# Mutating a nanobody against a helical face of a DUF4404 protein

The surface this nanobody covered was mostly helical, with a short loop at one edge, and it mixed a prominent tyrosine with small, nonpolar and charged side chains. It belongs to the target, a DUF4404 domain-containing protein from Gammaproteobacteria. Every structure and outcome below is a prediction, with no affinity measurements behind it.

Target sequence: MTEETLLERAQALRDELEKASNIDAEKSYLVGSLLSEIVVHATSDEEGEKEPAEKYSDSLRNQVAHFEADHPKIAGMIESLATMLSNLGI

Starting nanobody: QVQLVESGGGLVQAGGSLRLSCAASGSLSRINDMGWYRQAPGKQRELVAAILSNGRTYYADSVKGRFTLSRDNAKNTVYLQMNSLKPEDTAVYYCNVPSLRSYWGQGTQVTVSS

The two are predicted to dock like this:
């Protein structure tokens, strides 16, 4: 259940990044790359237990400020996903 | 699965040029974002250049005007043309495809001597 919700939220955010006009290509790429790492981590069994240097929730939350002014929907989706990951301890 | 094969690294004098290639093969069925990172000893990995699935590009300020990214969709290959190389460009360069899974190449060393 939680895994499916994570995948759905990650896909929704990816879709918003793809359709956004005037989005910064660097910031869009970095968030997309982070989403891919999160999905692999969350869906892997033992291999997904590798400890990153920074929690994924923190890494996502750091991206919010990059989008708040011009893409508030994307910023809100990043924050929501970061909160979900924080509740999972990742 | 997707395999990324990097090539084109090497030793070059300052002012010289290299062309890196990243060929994606396997089950990659649509055009994806592709990018190049680099990591020098003692530094954090940094995004150097990226091309999004919609064709938009990004270049780090330190390489703008010197590096050019291009993509051959028929070959699922991305090229990084590096001109006017400087010793500061010395690093291991990694290709990345952040699709459903994050795919990385093995890295190719670029060394620029003064």
């Amino acid at each position: 259940m939680t895994e499916e919700t994570l995948l759905e939220r990650a896909q929704a955010l990816r879709d918003e990044l793809e359709k956004a006009s005037n989005i910064d290509a660097e910031k869009s790429y970095l968030v997309g790359s982070l989403l891919s790492e999160i999905v692999v981590h969350a869906t892997s069994d033992e291999e997904g237990e590798k400890e990153p240097a920074e929690k994924y929730s923190d890494s996502l939350r750091n991206q919010v400020a990059h989008f708040e002014a011009d893409h508030p929907k994307i910023a809100g989706m990043i924050e929501s996903l970061a909160t979900m990951l924080s509740n999972l301890g990742i | 699965q997707v395999q990324l094969v990097e090539s084109g690294g090497g030793l070059v004098q300052a002012g010289g040029s290299l062309r890196l290639s990243c060929a994606a093969s396997g089950s990659l069925s649509r055009i994806n974002d592709m990018g190049w990172y680099r990591q020098a000893p003692g530094k954090q990995r940094e995004l150097v250049a990226a091309i999004l699935s919609n064709g938009r590009t990004y270049y780090a300020d330190s390489v703008k005007g010197r590096f050019t990214l291009s993509r051959d969709n028929a070959k699922n290959t991305v090229y990084l043309q590096m001109n006017s190389l400087k010793p500061e460009d010395t690093a291991v360069y990694y290709c990345n495809v952040p699709s459903l899974r994050s795919y990385w190449g093995q890295g190719t060393q670029v060394t620029v001597s003064s």

Residues are numbered sequentially along each chain, not by an antibody scheme. In the starting model, target Tyr29 lay among binder residues from the framework and all three CDR loops. CDR2 covered target Ile23, Ala25 and Glu26, while CDR3 reached along the helix to Ser33 and Ser36.

All mutations were in the binder. Each design was made from the best one so far, called the reference, and compared with it.

## Design 1: p.Leu100Phe

With p.Leu100Phe in CDR3, predicted binding was weaker. Binder Leu100 had only grazed target Ser36 and Val39, and the phenylalanine version could not be placed on the target with confidence. A rigid ring may have been hard to accommodate at this edge of the interface. The starting design remained the reference.

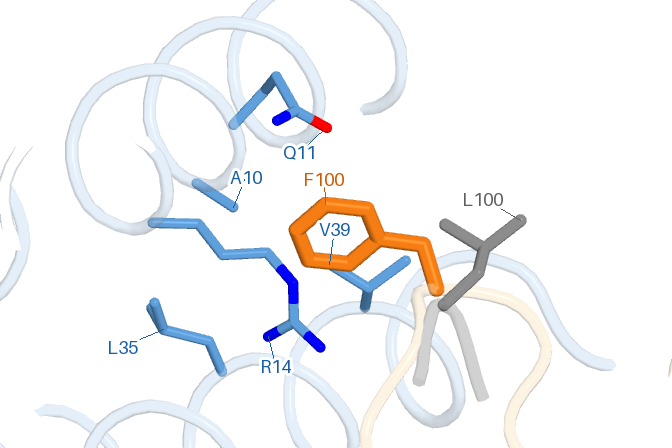
Close-up of p.Leu100Phe near target Arg14, Leu35 and Val39, with the old side chain gray, the new one orange and target residues blue. Only one of the repeated predictions is pictured each time, with dashes for its possible hydrogen bonds; the text follows the consensus of the predictions, so the two can differ.

## Design 2: p.Asn96Trp

The CDR3 mutation p.Asn96Trp was computed to be unfavorable. Binder Asn96 had hydrogen-bonded to target Tyr29 through both its backbone and its side chain. Tryptophan gave no reliable binding geometry, possibly because its broad ring system crowded the tyrosine, and it was dropped.

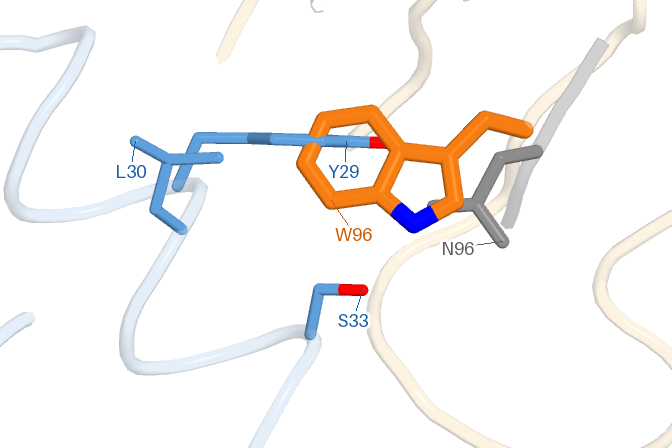
p.Asn96Trp laid onto the earlier design's pose, with target Tyr29, Leu30 and Ser33.

## Design 3: p.Asn54Ser + p.Asn96Val

The pair p.Asn54Ser + p.Asn96Val made the nanobody less likely to bind, by the model. Binder Asn54 in CDR2 had just brushed target Glu18, whereas Asn96 had been hydrogen-bonded to Tyr29. Valine branches close to the backbone and has no polar side-chain group, so it may have fitted poorly. However, the modelled complex was uncertain and neither mutation was tested alone. Both were discarded.

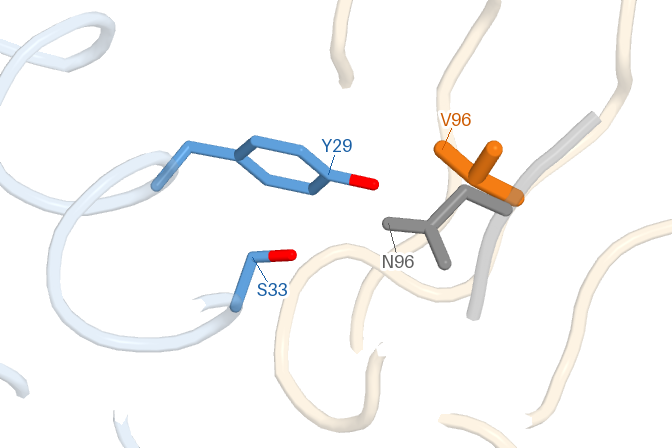
p.Asn96Val superimposed on the earlier pose, beside target Tyr29 and Ser33.

## Design 4: p.Gly35Lys

In CDR1, p.Gly35Lys was predicted to be damaging. Binder Gly35 had formed a backbone hydrogen bond to target Tyr29, and with lysine no convincing arrangement emerged. Having no side chain, glycine lets a partner come right up to the backbone, and a long, charged substitute probably obstructed that approach. Glycine stayed.

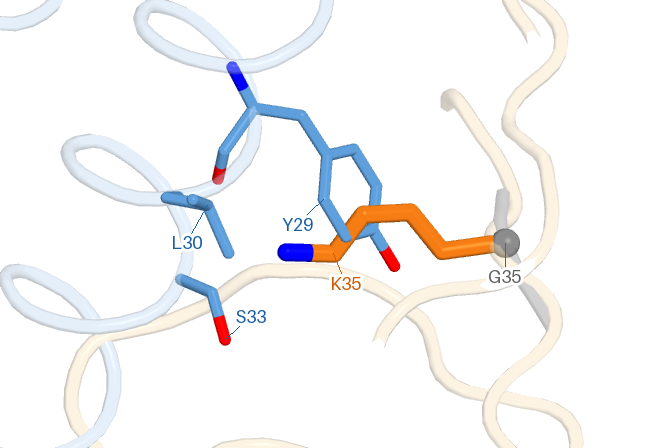
p.Gly35Lys laid onto the earlier pose, with target Tyr29, Leu30 and Ser33.

## Design 5: p.Leu52Phe + p.Ser99Tyr

The modelled interface deteriorated with p.Leu52Phe + p.Ser99Tyr. Binder Leu52 in CDR2 had rested against target Ala25 and Tyr29, and Ser99 in CDR3 had made a backbone hydrogen bond to Ser36. With aromatic rings at both positions, the nanobody's placement became doubtful. Either ring could have been too bulky to lie against the helix, and neither was kept.

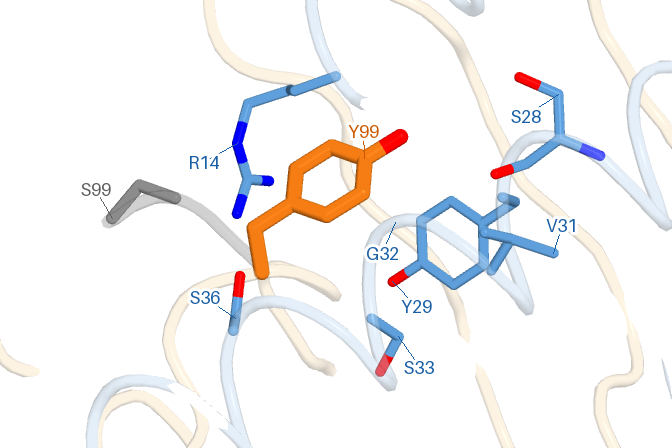
p.Ser99Tyr overlaid on the earlier pose, near target Arg14, Gly32, Ser33 and Ser36.

## Design 6: p.Ile31His + p.Ser102Asn

Combining p.Ile31His + p.Ser102Asn made predicted binding stronger. Binder position 31 in CDR1 had no persistent contact with the target as either residue. In CDR3, Ser102 had simply leaned against target Ser36. Asn102 kept that contact, extended it to Glu37, and hydrogen-bonded to Ser33 and Glu37. Elsewhere, binder Asn54 gained a hydrogen bond to the backbone of target Glu18.

Asparagine reaches farther than serine, and its amide can both donate and accept hydrogen bonds, which suits this polar stretch of helix. That made it the likelier contributor, although the two mutations were never separated. Both entered the new reference.

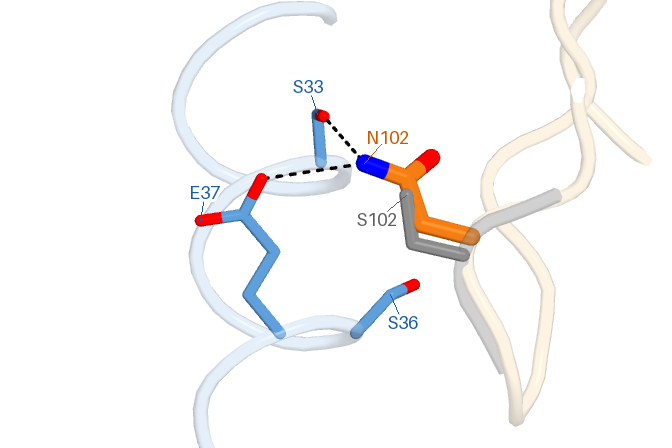
p.Ser102Asn beside target Ser33, Ser36 and Glu37.

## Design 7: p.Tyr58Ser

By the model, p.Tyr58Ser in CDR2 left the nanobody less likely to bind. Binder Tyr58 had lain across target Ala25 and Glu26, and the serine version found no well-defined position on the target. Serine retains a hydroxyl but lacks the ring, so the missing reach and surface were the probable cause. Tyrosine was retained.

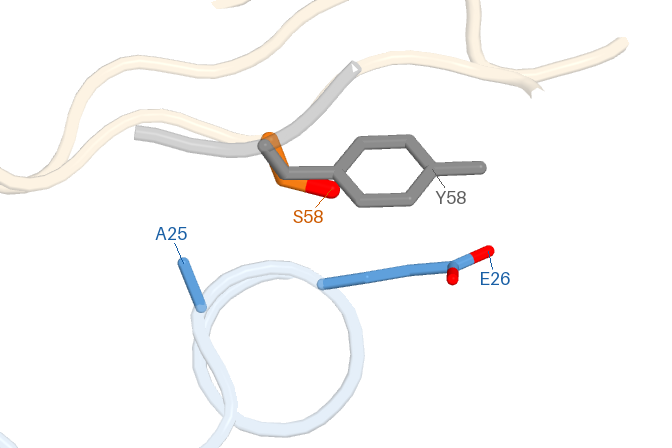
p.Tyr58Ser with target Ala25 and Glu26.

## Design 8: p.Gly35Leu

The mutation p.Gly35Leu was computed to be strongly unfavorable. The reference had a backbone hydrogen bond from binder Gly35 to target Tyr29, but leucine yielded no trustworthy complex and was rejected. Since an uncharged side chain had now fared badly here too, lack of room seemed a better explanation than lysine's charge.

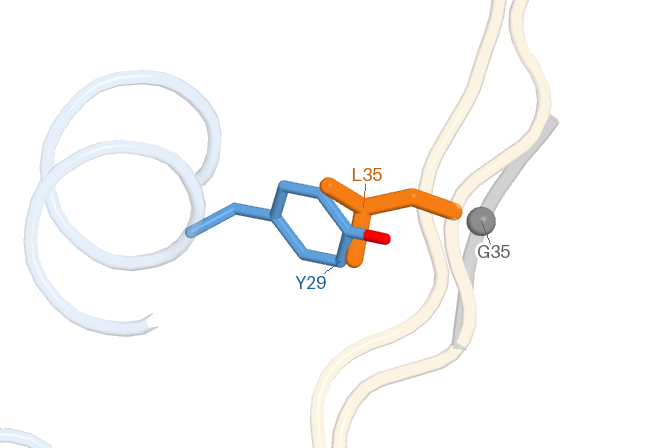
p.Gly35Leu laid onto the earlier pose, next to target Tyr29.

## Design 9: p.Asn96Tyr

Predicted binding was much weaker with p.Asn96Tyr. In place of binder Asn96 and its hydrogen bonds to target Tyr29, this design offered a ring that might in principle stack with that residue. Yet the binding geometry was left unresolved, as it had been with tryptophan. The space apparently did not suit a rigid aromatic group, and the reference stood.

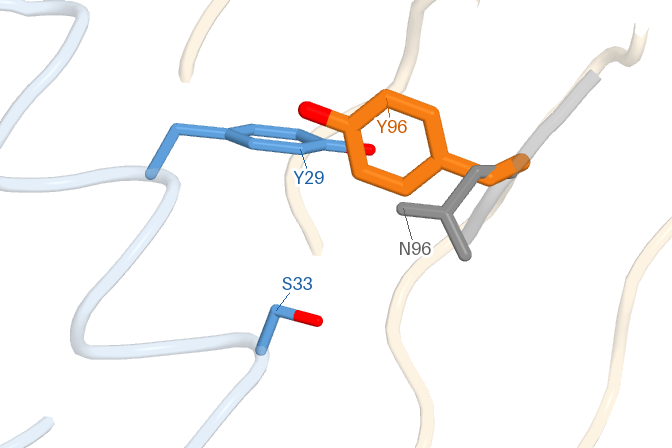
p.Asn96Tyr superimposed on the earlier pose, with target Tyr29 and Ser33.

## Design 10: p.Leu52Lys

With p.Leu52Lys, the modelled interface deteriorated sharply. Binder Leu52 had supplied a compact nonpolar surface to target Ala25 and Tyr29, and lysine gave no dependable fit. Burying a charge against those residues would cost it contact with water and offer little in return. Leucine stayed.

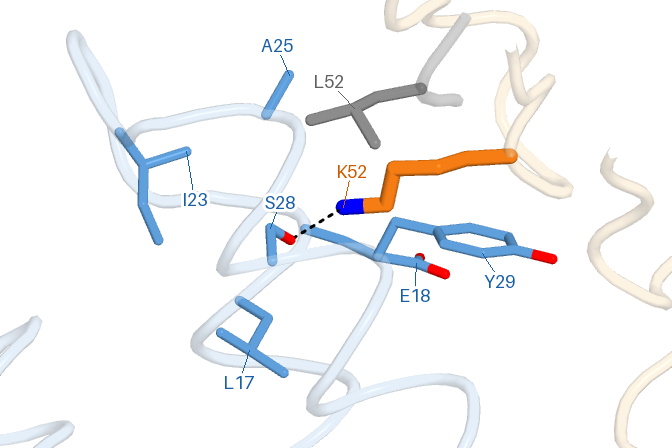
p.Leu52Lys among target Glu18, Ile23, Ala25, Ser28 and Tyr29.

## Design 11: p.Gly35Ala + p.Leu100Val

Together, p.Gly35Ala + p.Leu100Val were predicted to be damaging. Binder Gly35 had hydrogen-bonded to target Tyr29 through its backbone, while Leu100 had only skimmed Leu7, Ser36, Val39 and Val40. The mutant could not be positioned reliably. The earlier results at position 35 suggested that even a methyl group might intrude, but the valine could also have contributed. Neither was carried forward.

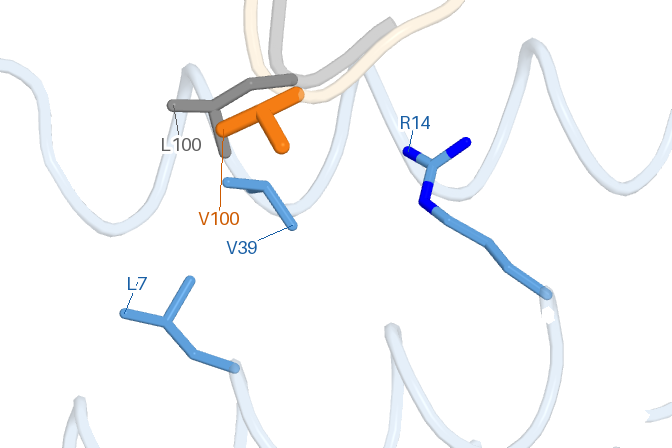
p.Leu100Val near target Leu7, Arg14 and Val39.

## Design 12: p.Leu100Gly

The mutation p.Leu100Gly was predicted to be tolerated, with essentially no change. Binder Leu100's faint contacts with target Leu7, Ser36, Val39 and Val40 gave way to faint ones with Arg14, Ser36 and Val40. Neighboring Ser99 lost a backbone hydrogen bond to target Arg14. Removing the whole side chain at so little cost implied that leucine had contributed little. With no gain, the reference was unchanged.

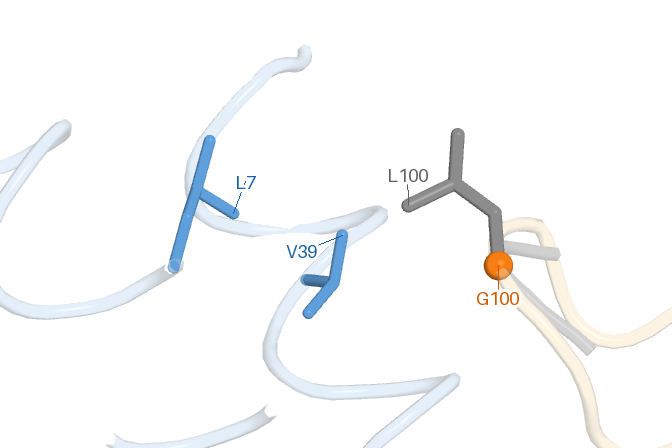
p.Leu100Gly with target Leu7 and Val39.

## Design 13: p.Asn96Met

With p.Asn96Met, the nanobody was far more likely to bind, by the model. Binder Met96 preserved the backbone hydrogen bond to target Tyr29 and replaced asparagine's side-chain hydrogen bond with close packing against that residue. Binder Leu52, Arg56 and Pro98 also gained packing contacts with target Ser28, Ile23 and Gly32, respectively. Meanwhile, binder Gly35 lost its hydrogen bond to Tyr29, and Ser53 and Asn54 lost theirs to target Glu18.

Methionine is nonpolar, unbranched and flexible, so it could plausibly mold itself around the tyrosine in a way that tryptophan, tyrosine and valine could not. A snugger fit appeared to outweigh the lost hydrogen bonds. This design became the reference.

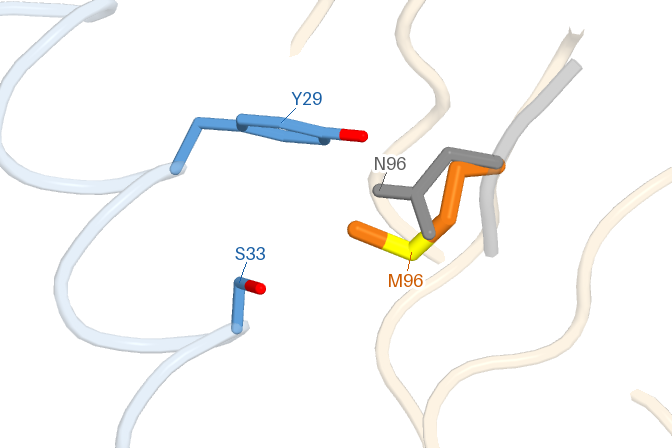
p.Asn96Met beside target Tyr29 and Ser33.

## Design 14: p.Thr57Leu

In CDR2, p.Thr57Leu was computed to be highly unfavorable. Binder Thr57 had made only glancing contact with target Ala25, yet leucine left the complex poorly defined. The contacts did not explain so large an effect, though threonine may have helped to position its neighbors Arg56 and Tyr58. The mutation was dropped.

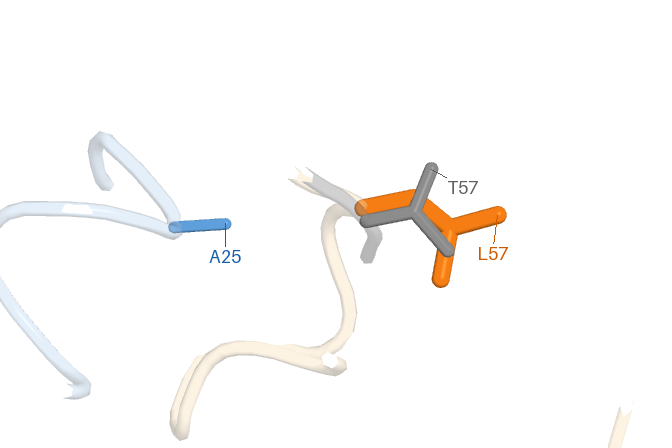
p.Thr57Leu overlaid on the earlier pose, near target Ala25.

## Design 15: p.Met96Asn + p.Pro98Val

The CDR3 pair p.Met96Asn + p.Pro98Val made predicted binding far weaker. Binder position 96 went back from packing against target Tyr29 to a side-chain hydrogen bond, while Val98 covered Tyr29, Gly32 and Ser33 as proline had. Hydrogen bonds returned from binder Gly35 to Tyr29 and from Ser53 to Glu18, and His31 gained contact with Glu18. However, binder Leu52 lost touch with target Ser28, and Asn102 lost a hydrogen bond to Ser36.

Undoing the methionine mutation could plausibly account for the decline, so the effect of replacing proline remained unclear. The reference kept Met96 and Pro98.

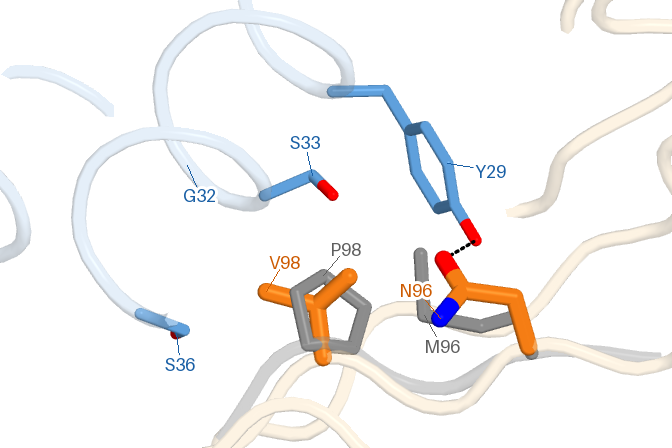
p.Met96Asn + p.Pro98Val with target Tyr29, Gly32, Ser33 and Ser36.

## Design 16: p.Leu52Trp

The mutation p.Leu52Trp was predicted to be severely damaging. Binder Leu52 had nestled against target Ala25, Ser28 and Tyr29, and tryptophan produced no credible placement. Alongside the lysine result and the pair containing phenylalanine, this suggested a site that needed both nonpolar character and moderate size. Leucine was kept.

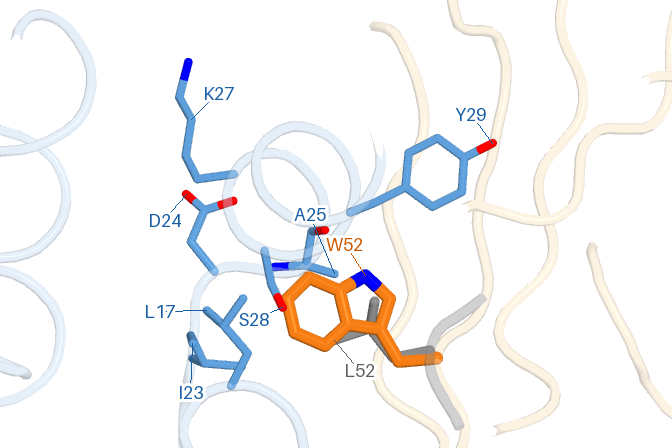
p.Leu52Trp laid onto the earlier pose, among target Ile23, Ala25, Ser28 and Tyr29.

## Design 17: p.Leu100Asp

With p.Leu100Asp, the modelled interface improved. Like the leucine before it, binder Asp100 only brushed target Ser36, Val39 and Val40, so the contacts offered no explanation. A small charged residue may simply have suited a position open to water, which would fit the neutral result for glycine and the loss with phenylalanine. The mutation was carried forward.

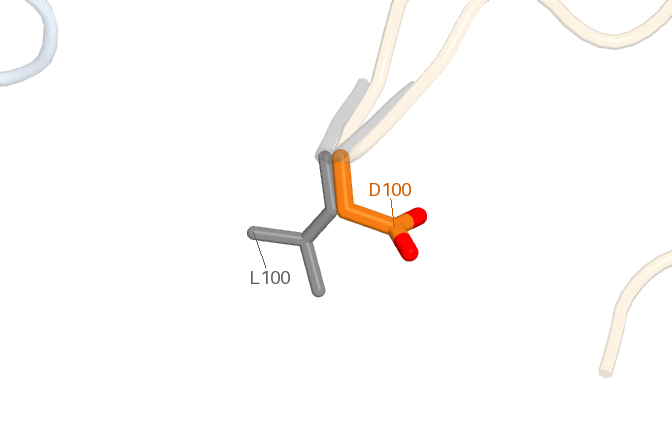
p.Leu100Asp, with no target residue close enough to be drawn.

## The resulting nanobody

Design 17 was the best overall, carrying p.Ile31His + p.Asn96Met + p.Leu100Asp + p.Ser102Asn. Its predicted binding was much stronger than that of the starting design, and its interface was modelled with confidence.

Final sequence: QVQLVESGGGLVQAGGSLRLSCAASGSLSRHNDMGWYRQAPGKQRELVAAILSNGRTYYADSVKGRFTLSRDNAKNTVYLQMNSLKPEDTAVYYCMVPSDRNYWGQGTQVTVSS

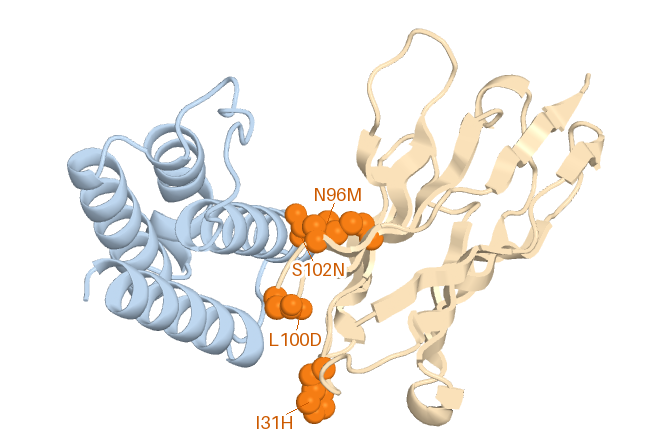
The whole final complex, with the target pale blue, the binder pale orange and the side chains that differ from the start as orange spheres.

## What this target wants from a binder

Above all, the predictions favored a close fit around target Tyr29. In the final model, binder Asp33, Tyr37, Leu47, Ala50, Leu52, Met96 and Pro98 enclosed it, and the backbones of Gly35 and Met96 hydrogen-bonded to it. The preferred residues were glycine at 35, a medium-sized nonpolar side chain at 52, and flexible, nonpolar methionine at 96.

On one flank, the models favored keeping the ring of binder Tyr58 over target Ala25 and Glu26, with Thr57 beside it. Binder Arg56, which was never mutated, met target Asn22 and Ile23. The other flank appeared to suit small polar residues: binder Ser99 made backbone hydrogen bonds to target Arg14 and Ser36, Asn102 hydrogen-bonded to Ser33, and position 100 did best as aspartate despite having little contact.

The predictions argued against adding a side chain at binder position 35, placing large rings at 52, 96 or 100, putting lysine at 52 or leucine at 57, and shrinking Tyr58. Around Tyr29, they favored a side chain that could follow the target's shape over extra bulk or an extra hydrogen bond.